Mutating a nanobody against a DUF4145 domain-containing protein

The target is a DUF4145 domain-containing protein from Sphingomonadales.

Target sequence: MPQTQFKADCPHCLTRSAGFAIVHQWPHRNAGNHAYIIGQCGLCNNGVIVHAIAHNNSSFPDLTRNSVDFIRPKYEMRNFWPSRSIDVPENLPKNVENFYLQGLESLRAERWDAAGAMFRKSLDVGTKLISPELKSESLFSRINTLVERHLLTEAMGQWSHEIRIDGNGAVHDELPETESDANAIQKFTEAFLRYAFTLPSMVAQNRSKRDEKSPANESEKSAG

Starting nanobody, numbered sequentially along the chain: EVQLVESGGGVVQPGGSLRLSCAASGFTIGDYAMYWYRQAAGIERELIASINVLGITAYVDSVKGRFTISRDNSENTMYLQMNSLRAEDTGLYYCARTNYPLVPSLDISPEDIDYWGQGTLVTVSS

In silico complex, binder last:
């Protein structure tokens, strides 16, 4: 199969491992095995620029016209524009992730009200999943209860008092969301998602991997 | 390889009791949130009970007070004790696992389940 594309996380539509068609390429003037590549996302049609290196080559091959597979791991994407740094926490329930992604898309589009609403919805759903008996409480009250139960850190509790969260009694909800407001709630939401979902899932997965790789533990338990 | 195997289903009269078991292999059951679903004929699977890694449980209203979810980490097995069974409890019962250890909520989507058991049939009939 001819391959005139590469895979990467798309910084525009936030799709993980999206396919990018290689539209244009030119060599780095001072390093023959370096090139700049223009890629077009197959899902959202937006463009990116990659500074790529073909390790173990004396020159960077022309990927725009060759019907060959990429030579992995011979290629390095040293720089990617716009940044591929899509800090979406892993191991999130689908609805929580979907609201958070909509928040990020809105933030990139400079739609501060939409971004803030989506981040708060992600928090609302996520906190209700952790403590469904608190469904009727305001988001702020629910967060405080989770801190009291040691399901969130005291630092996160203190942080929640300093940002605009529905029901915290500090700010009129009728005021437009500012860029600062949207960024603040985004950062708090990310921390919550990592603490409540990502980290516990990683602990469970790491324990499973250790159990699979530790036959001695099984032997010791059997010898008892 | 992660596997979940249900057992304990059968035919019982209304008002009777059954205990379902879900034997887990390939992972430690105490490290994950675990769920019971049921499916009556022609209806989508319904989440009925959950237990998270902290032992926090949740039940839908229709089974609350009659069903009890539990687990035995030493046997790597989850249970569903079903008392005061009714005709509407008839169906195929599945155990399920998510990758969200702290979540006891019944609002988890079926798409969030990473492993399903094959199911065990419960029939409540006179």
């Amino acid at each position: 199969m001819p391959q005139t594309q590469f895979k990467a996380d798309c910084p525009h539509c936030l799709t993980r491992s999206a396919g990018f068609a290689i539209v244009h390429q030119w060599p780095h003037r001072n390093a023959g095995n370096h090139a700049y590549i223009i890629g077009q996302c197959g899902l959202c049609n937006n463009g990116v620029i990659v500074h790529a290196i073909a390790h173990n080559n004396s020159s960077f091959p022309d990927l725009t016209r060759n019907s060959v597979d990429f030579i992995r791991p011979k290629y390095e994407m040293r720089n990617f524009w716009p940044s591929r740094s899509i800090d979406v926490p892993e191991n999130l329930p689908k609805n929580v992730e979907n609201f958070y992604l909509q928040g990020l898309e809105s933030l990139r589009a400079e739609r501060w009200d939409a971004a803030g609403a989506m981040f708060r919805k992600s928090l609302d759903v996520g906190t209700k999943l952790i403590s469904p008996e608190l469904k009727s409480e305001s988001l702020f009250s629910r967060i405080n209860t989770l801190v009291e139960r040691h399901l969130l850190t005291e630092a996160m509790g203190q942080w929640s008092h300093e940002i605009r969260i529905d029901g915290n009694g500090a700010v009129h909800d009728e005021l437009p969301e500012t860029e600062s407001d949207a960024n603040a709630i985004q950062k708090f939401t990310e921390a919550f998602l990592r603490y409540a979902f990502t980290l516990p899932s990683m602990v469970a997965q790491n324990r499973s991997k250790r159990d699979e790789k530790s036959p001695a533990n099984e032997s010791e338990k059997s010898a008892g | 390889e992660v596997q979940l195997v249900e057992s304990g289903g059968g035919v019982v009269q209304p008002g009777g009791s059954l205990r379902l078991s879900c034997a887990a292999s390939g992972f430690t059951i105490g490290d994950y949130a675990m769920y019971w679903y049921r499916q009556a004929a022609g209806i989508e699977r319904e989440l009925i009970a959950s237990i998270n890694v902290l032992g926090i449980t949740a039940y839908v209203d229709s089974v609350k007070g009659r069903f009890t979810i539990s687990r035995d980490n030493s046997e790597n097995t989850m249970y569903l004790q079903m008392n005061s069974l009714r005709a509407e409890d008839t169906g195929l019962y599945y155990c399920a696992r998510t990758n969200y250890p702290l979540v006891p909520s019944l609002d988890i989507s079926p798409e969030d389940i990473d492993y399903w058991g094959q199911g065990t049939l419960v029939t409540v009939s006179s």

All structures and binding effects described here are computed predictions, not measurements.

Q: Binder N99, in CDR3, hydrogen-bonds to target N91 and, through its backbone, to target S201. Relative to the starting design, would N99E be expected to raise or lower binding?

A: Lower it, most likely. E99 keeps the backbone bond but loses the one to N91, suggesting that a neutral amide suits this spot better than a longer, charged side chain. The starting design remains the incumbent, the best design so far and the basis for the next variant.

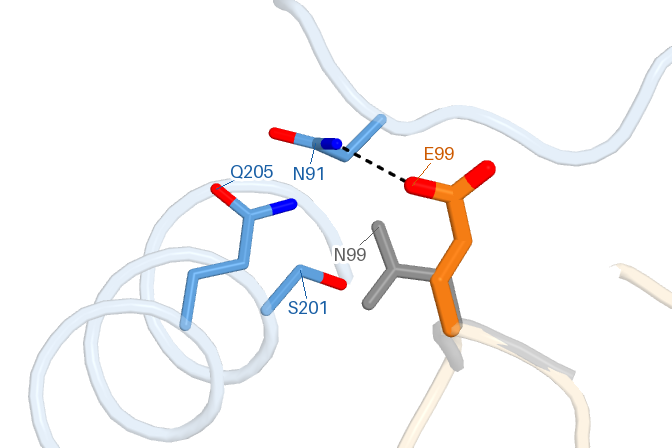
N99E beside target N91, S201 and Q205, with the old side chain gray, the new one orange and target residues blue. Only one of the repeated predictions is pictured each time, with dashes for its possible hydrogen bonds; the discussion ignores those that don't recur across predictions.

Q: Binder V53, in CDR2, has no consistent contact with the target. Which label fits the prediction for V53S: beneficial, detrimental or neutral?

A: Beneficial. S53 makes no lasting contact either, so the interface contacts do not explain the gain. V53S joins the incumbent.

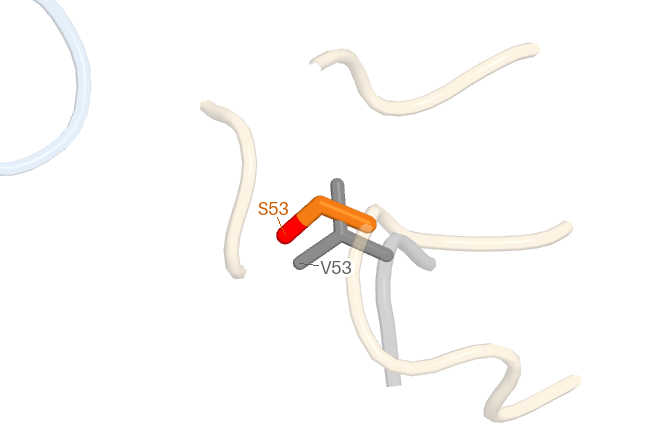
V53S, with no target residue near enough to draw.

Q: In CDR3, binder N99 bonds to target N91 and S201, while binder E111 only grazes target K94. Does N99D+E111S weaken or strengthen predicted binding?

A: It weakens it greatly. D99 keeps the backbone bond to S201 but loses N91, while S111 packs against K94 and forms a backbone hydrogen bond to it. An acid at 99 may again be unfavorable, though the two mutations cannot be judged separately. Neither is kept.

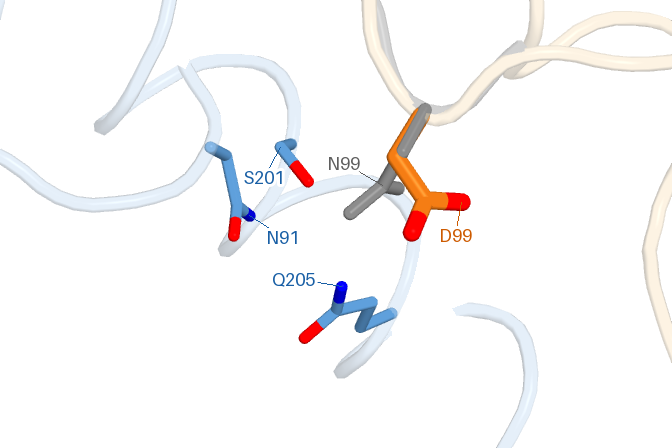
N99D with target N91, S201 and Q205.

Q: Near binder N99 and its bonds to target N91 and S201, binder P101 rests against target P200 and S201. Say whether N99S+P101H raises predicted binding.

A: It doesn't; it lowers it sharply, and the incumbent stands. The variant cannot be placed reliably on the target, so its contacts are unknown. Shortening residue 99 or exchanging a rigid proline for a bulkier histidine could each disturb the fit of CDR3.

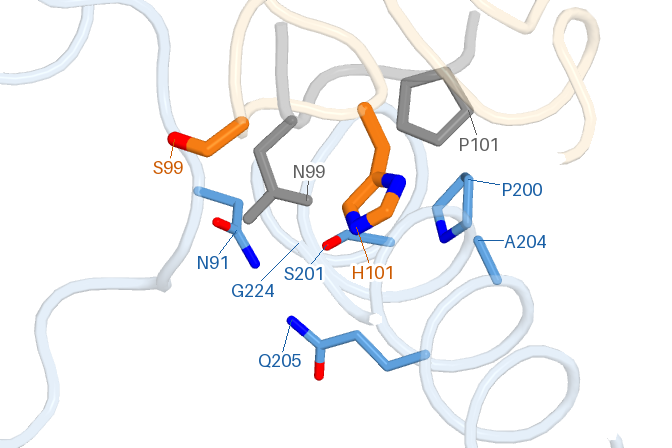
N99S+P101H with target residues including N91, P200, S201, A204 and Q205.

Q: Binder F27, in CDR1, just brushes target S208, and binder P101 lies against target P200 and S201. Plainly, is F27L+P101G expected to help or harm binding?

A: Harm it, severely. No dependable binding arrangement emerges, and both mutations are dropped. Glycine removes proline's packing surface and frees the backbone, which may loosen CDR3, but losing the aromatic ring at 27 could also unsettle CDR1.

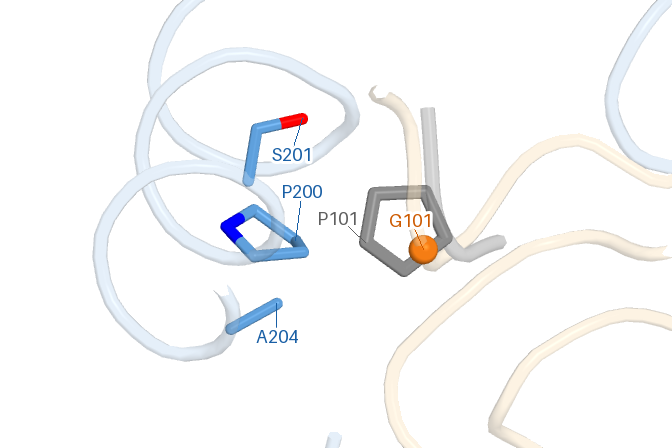
P101G with target P200, S201 and A204.

Q: Binder L54, in CDR2, makes marginal contact with target L151. Binder D112, in CDR3, packs against target P93 and hydrogen-bonds to the backbone of target K94. Would L54Y+D112H be expected to raise or lower binding relative to the incumbent?

A: Lower it, most likely by a wide margin. The modelled complex is too uncertain to show new contacts. Histidine may fail to reproduce aspartate's bond to the target backbone, or the larger tyrosine may fit poorly. The incumbent is unchanged.

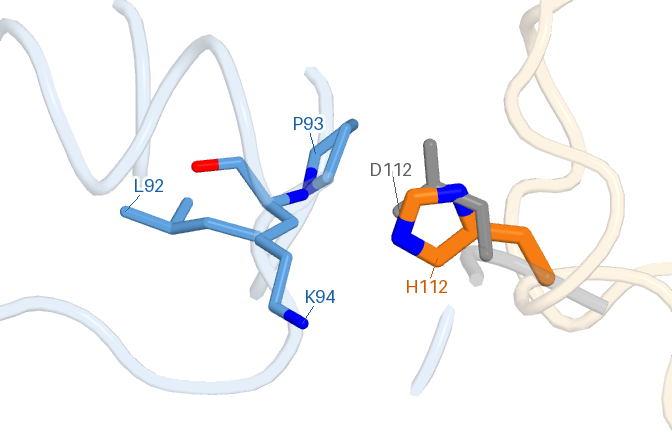
D112H with target L92, P93 and K94.

Q: Binder Y32, in CDR1, leans on target A204, and binder V103, in CDR3, sits against hydrophobic target residues L129 and F197. Choose a predicted label for Y32W+V103L: beneficial, detrimental or neutral.

A: Strongly detrimental. The variant has no well-defined position on the target and is discarded. Both mutations keep the general chemistry while adding bulk, so at least one site may have little room to spare.

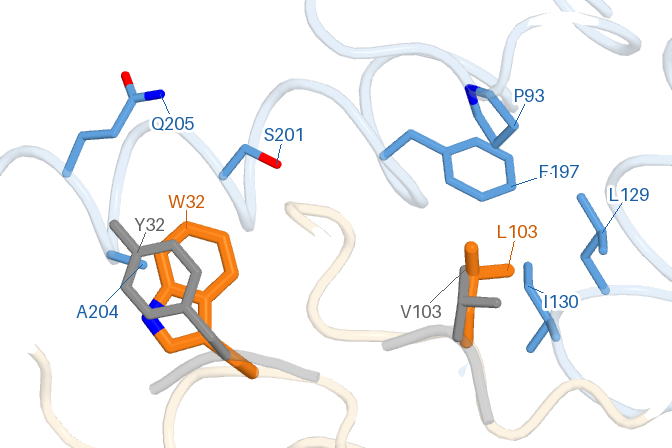
Y32W+V103L with target residues including L129, I130, F197 and A204.

Q: In CDR3, binder I108 lightly touches target L129, and binder S109 has no regular partner. Does I108L+S109I weaken or strengthen modelled binding?

A: It strengthens it. L108 still only skims L129, but I109 now packs against target K94. Lysine's long hydrocarbon stem can support a nonpolar neighbor, which may explain the gain, although this variant alone cannot assign credit. Both mutations join V53S in the incumbent.

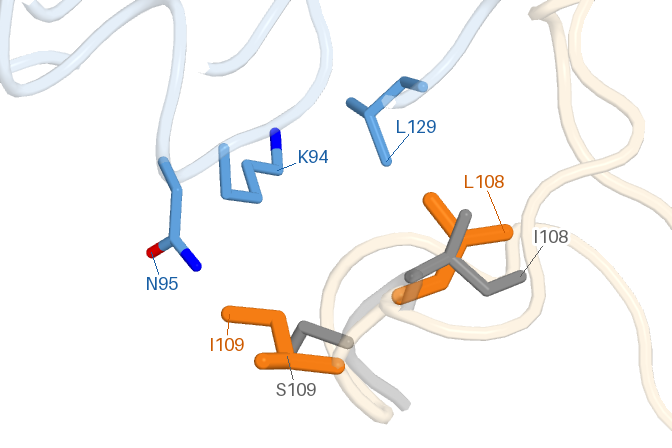
I108L+S109I with target K94, N95 and L129.

Q: Binder S105, in CDR3, nestles against target L129 and P132 and shares a backbone-to-backbone hydrogen bond with L129. Say whether S105Q is expected to raise binding.

A: It isn't; predicted binding falls steeply. Q105 still touches both residues, but the backbone bond disappears. The longer side chain probably keeps the two main chains from approaching closely. S105 stays.

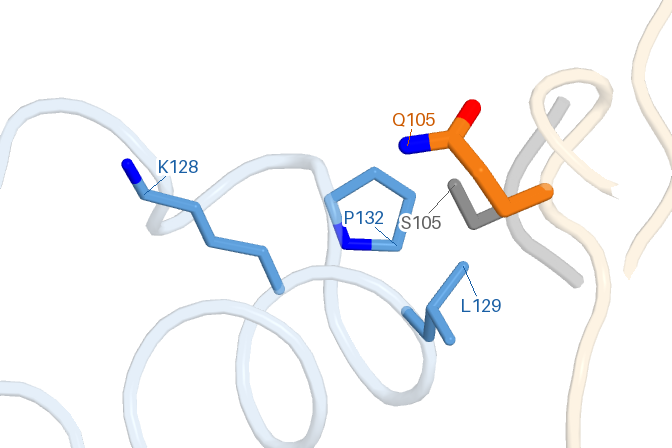
S105Q with target K128, L129 and P132.

Q: In the current incumbent, binder N99 shows only its backbone hydrogen bond to target S201. Tell me plainly whether N99R helps or harms predicted binding.

A: It harms it. R99 retains that bond and packs against target N91, but binder D112 loses its packing against target K94. Since glutamate also fares worse, this position seems to prefer compact, neutral asparagine to a long side chain of either charge. N99 is retained.

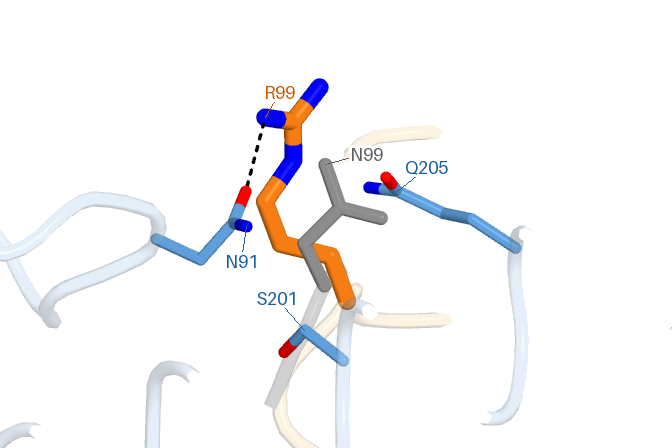
N99R with target N91, S201 and Q205.

Q: Binder I109 rests on target K94. Would I109S, which restores the starting residue while keeping L108, be expected to raise or lower binding?

A: Lower it, most likely. S109 has no stable target contact. Binder E111 gains packing against K94, but binder D112 loses it, and binder S105 loses its backbone bond to target L129. This reversal isolates a contribution from I109, perhaps through both direct packing and support of the loop's shape. The incumbent keeps it.

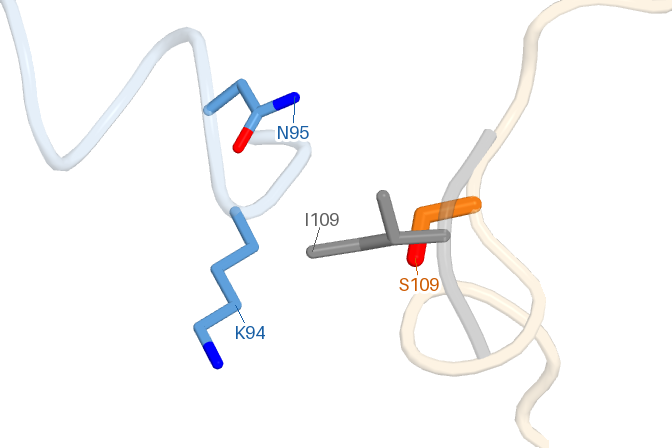
I109S with target K94 and N95.

Q: Binder Y32 touches target A204 and hydrogen-bonds to target S208. Binder Y100, in CDR3, lies along target N91, L92 and P93 and hydrogen-bonds to the L92 backbone. Is Y32H+Y100N predicted to be beneficial, detrimental or neutral?

A: Highly detrimental. The prediction yields no trustworthy complex, and the variant is set aside. Each tyrosine offers a broad ring and a far-reaching hydroxyl that the smaller replacements probably cannot match, though which loss matters more is unresolved.

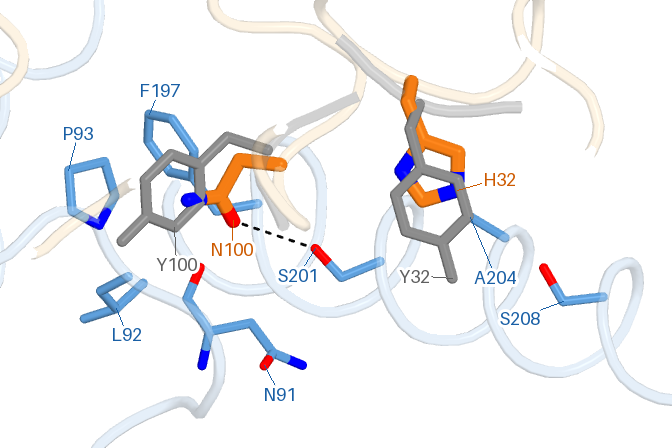
Y32H+Y100N with target residues including N91, L92, P93, A204 and S208.

Q: Binder P104, in CDR3, contacts target I130 and P132. Does P104Y weaken or strengthen computed binding?

A: It strengthens it. Y104 spreads across target I130, S131 and P132, hydrogen-bonds to target E133 and makes a backbone-to-backbone bond with target L129. Elsewhere, binder L102 gains packing against target I130 and A196, and binder E111 replaces binder I109 against target K94. The likely advantage is that tyrosine supplies a backbone NH, which proline lacks, along with a ring and hydroxyl that reach along the target loop. P104Y enters the incumbent.

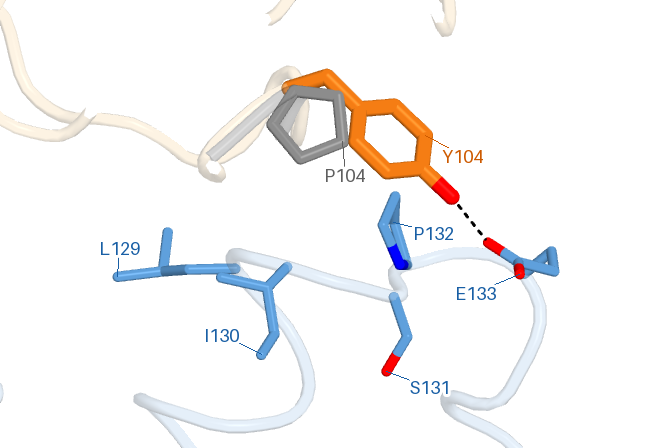
P104Y with target L129, I130, S131, P132 and E133.

Q: Binder Y104 now covers target I130, S131 and P132 and bonds to target L129 and E133. Say whether Y104L raises predicted binding.

A: It doesn't; it lowers it. L104 keeps the backbone bond to L129 and the contact with P132, but loses I130, S131 and E133. Binder N99 also loses a hydrogen bond to target Q205, while binder L102 and S105 lose packing against target I130 and P132, respectively. Tyrosine's side chain therefore appears to matter beyond the backbone bond. Y104 stays.

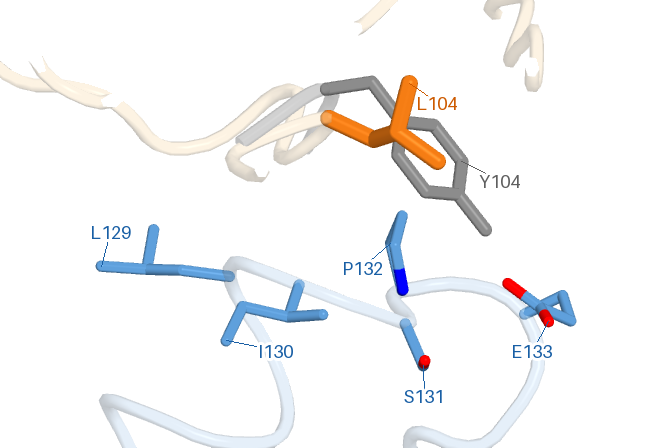
Y104L with target L129, I130, S131, P132 and E133.

The best design overall carries V53S+P104Y+I108L+S109I. It is predicted to bind far better than the starting nanobody, and its interface is modelled with confidence.

Final sequence: EVQLVESGGGVVQPGGSLRLSCAASGFTIGDYAMYWYRQAAGIERELIASINSLGITAYVDSVKGRFTISRDNSENTMYLQMNSLRAEDTGLYYCARTNYPLVYSLDLIPEDIDYWGQGTLVTVSS

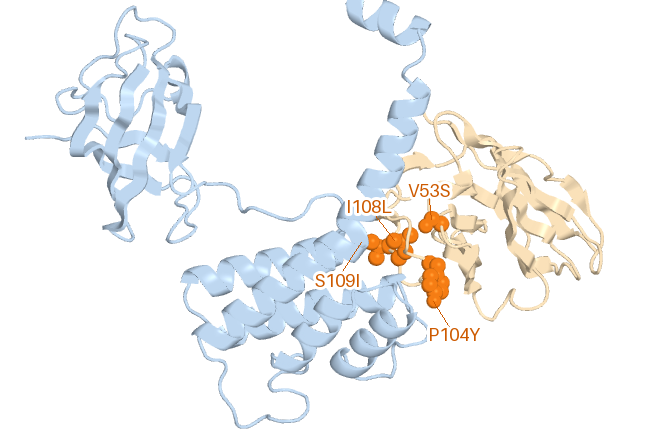
The whole final complex, with the target pale blue, the binder pale orange and side chains that differ from the start as orange spheres.

The predictions favor a binder whose CDR3 carries most of the interface. At its center, compact nonpolar binder residues P101, L102 and V103 cover target L129, I130, A196, F197 and P200. A tyrosine on each side combines packing with hydrogen bonding: binder Y100 along target N91 to P93, and binder Y104 along target L129 to E133. Binder 99 does best with neutral asparagine, and binder 105 with a small serine that permits the backbone bond to target L129.

Around that center, binder E111 and D112 meet target K94. In CDR1, acidic binder D31 forms a salt bridge with target R207, and binder Y32 engages target A204 and S208. The predictions also favor isoleucine at binder 109 and serine at binder 53, although neither steadily touches the target in the final model.

They argue against charge at binder 99, a long side chain at 105 and giving up tyrosine at 104. Replacing binder Y32, Y100, P101, V103 or D112 also looks risky, but that evidence comes only from paired mutations.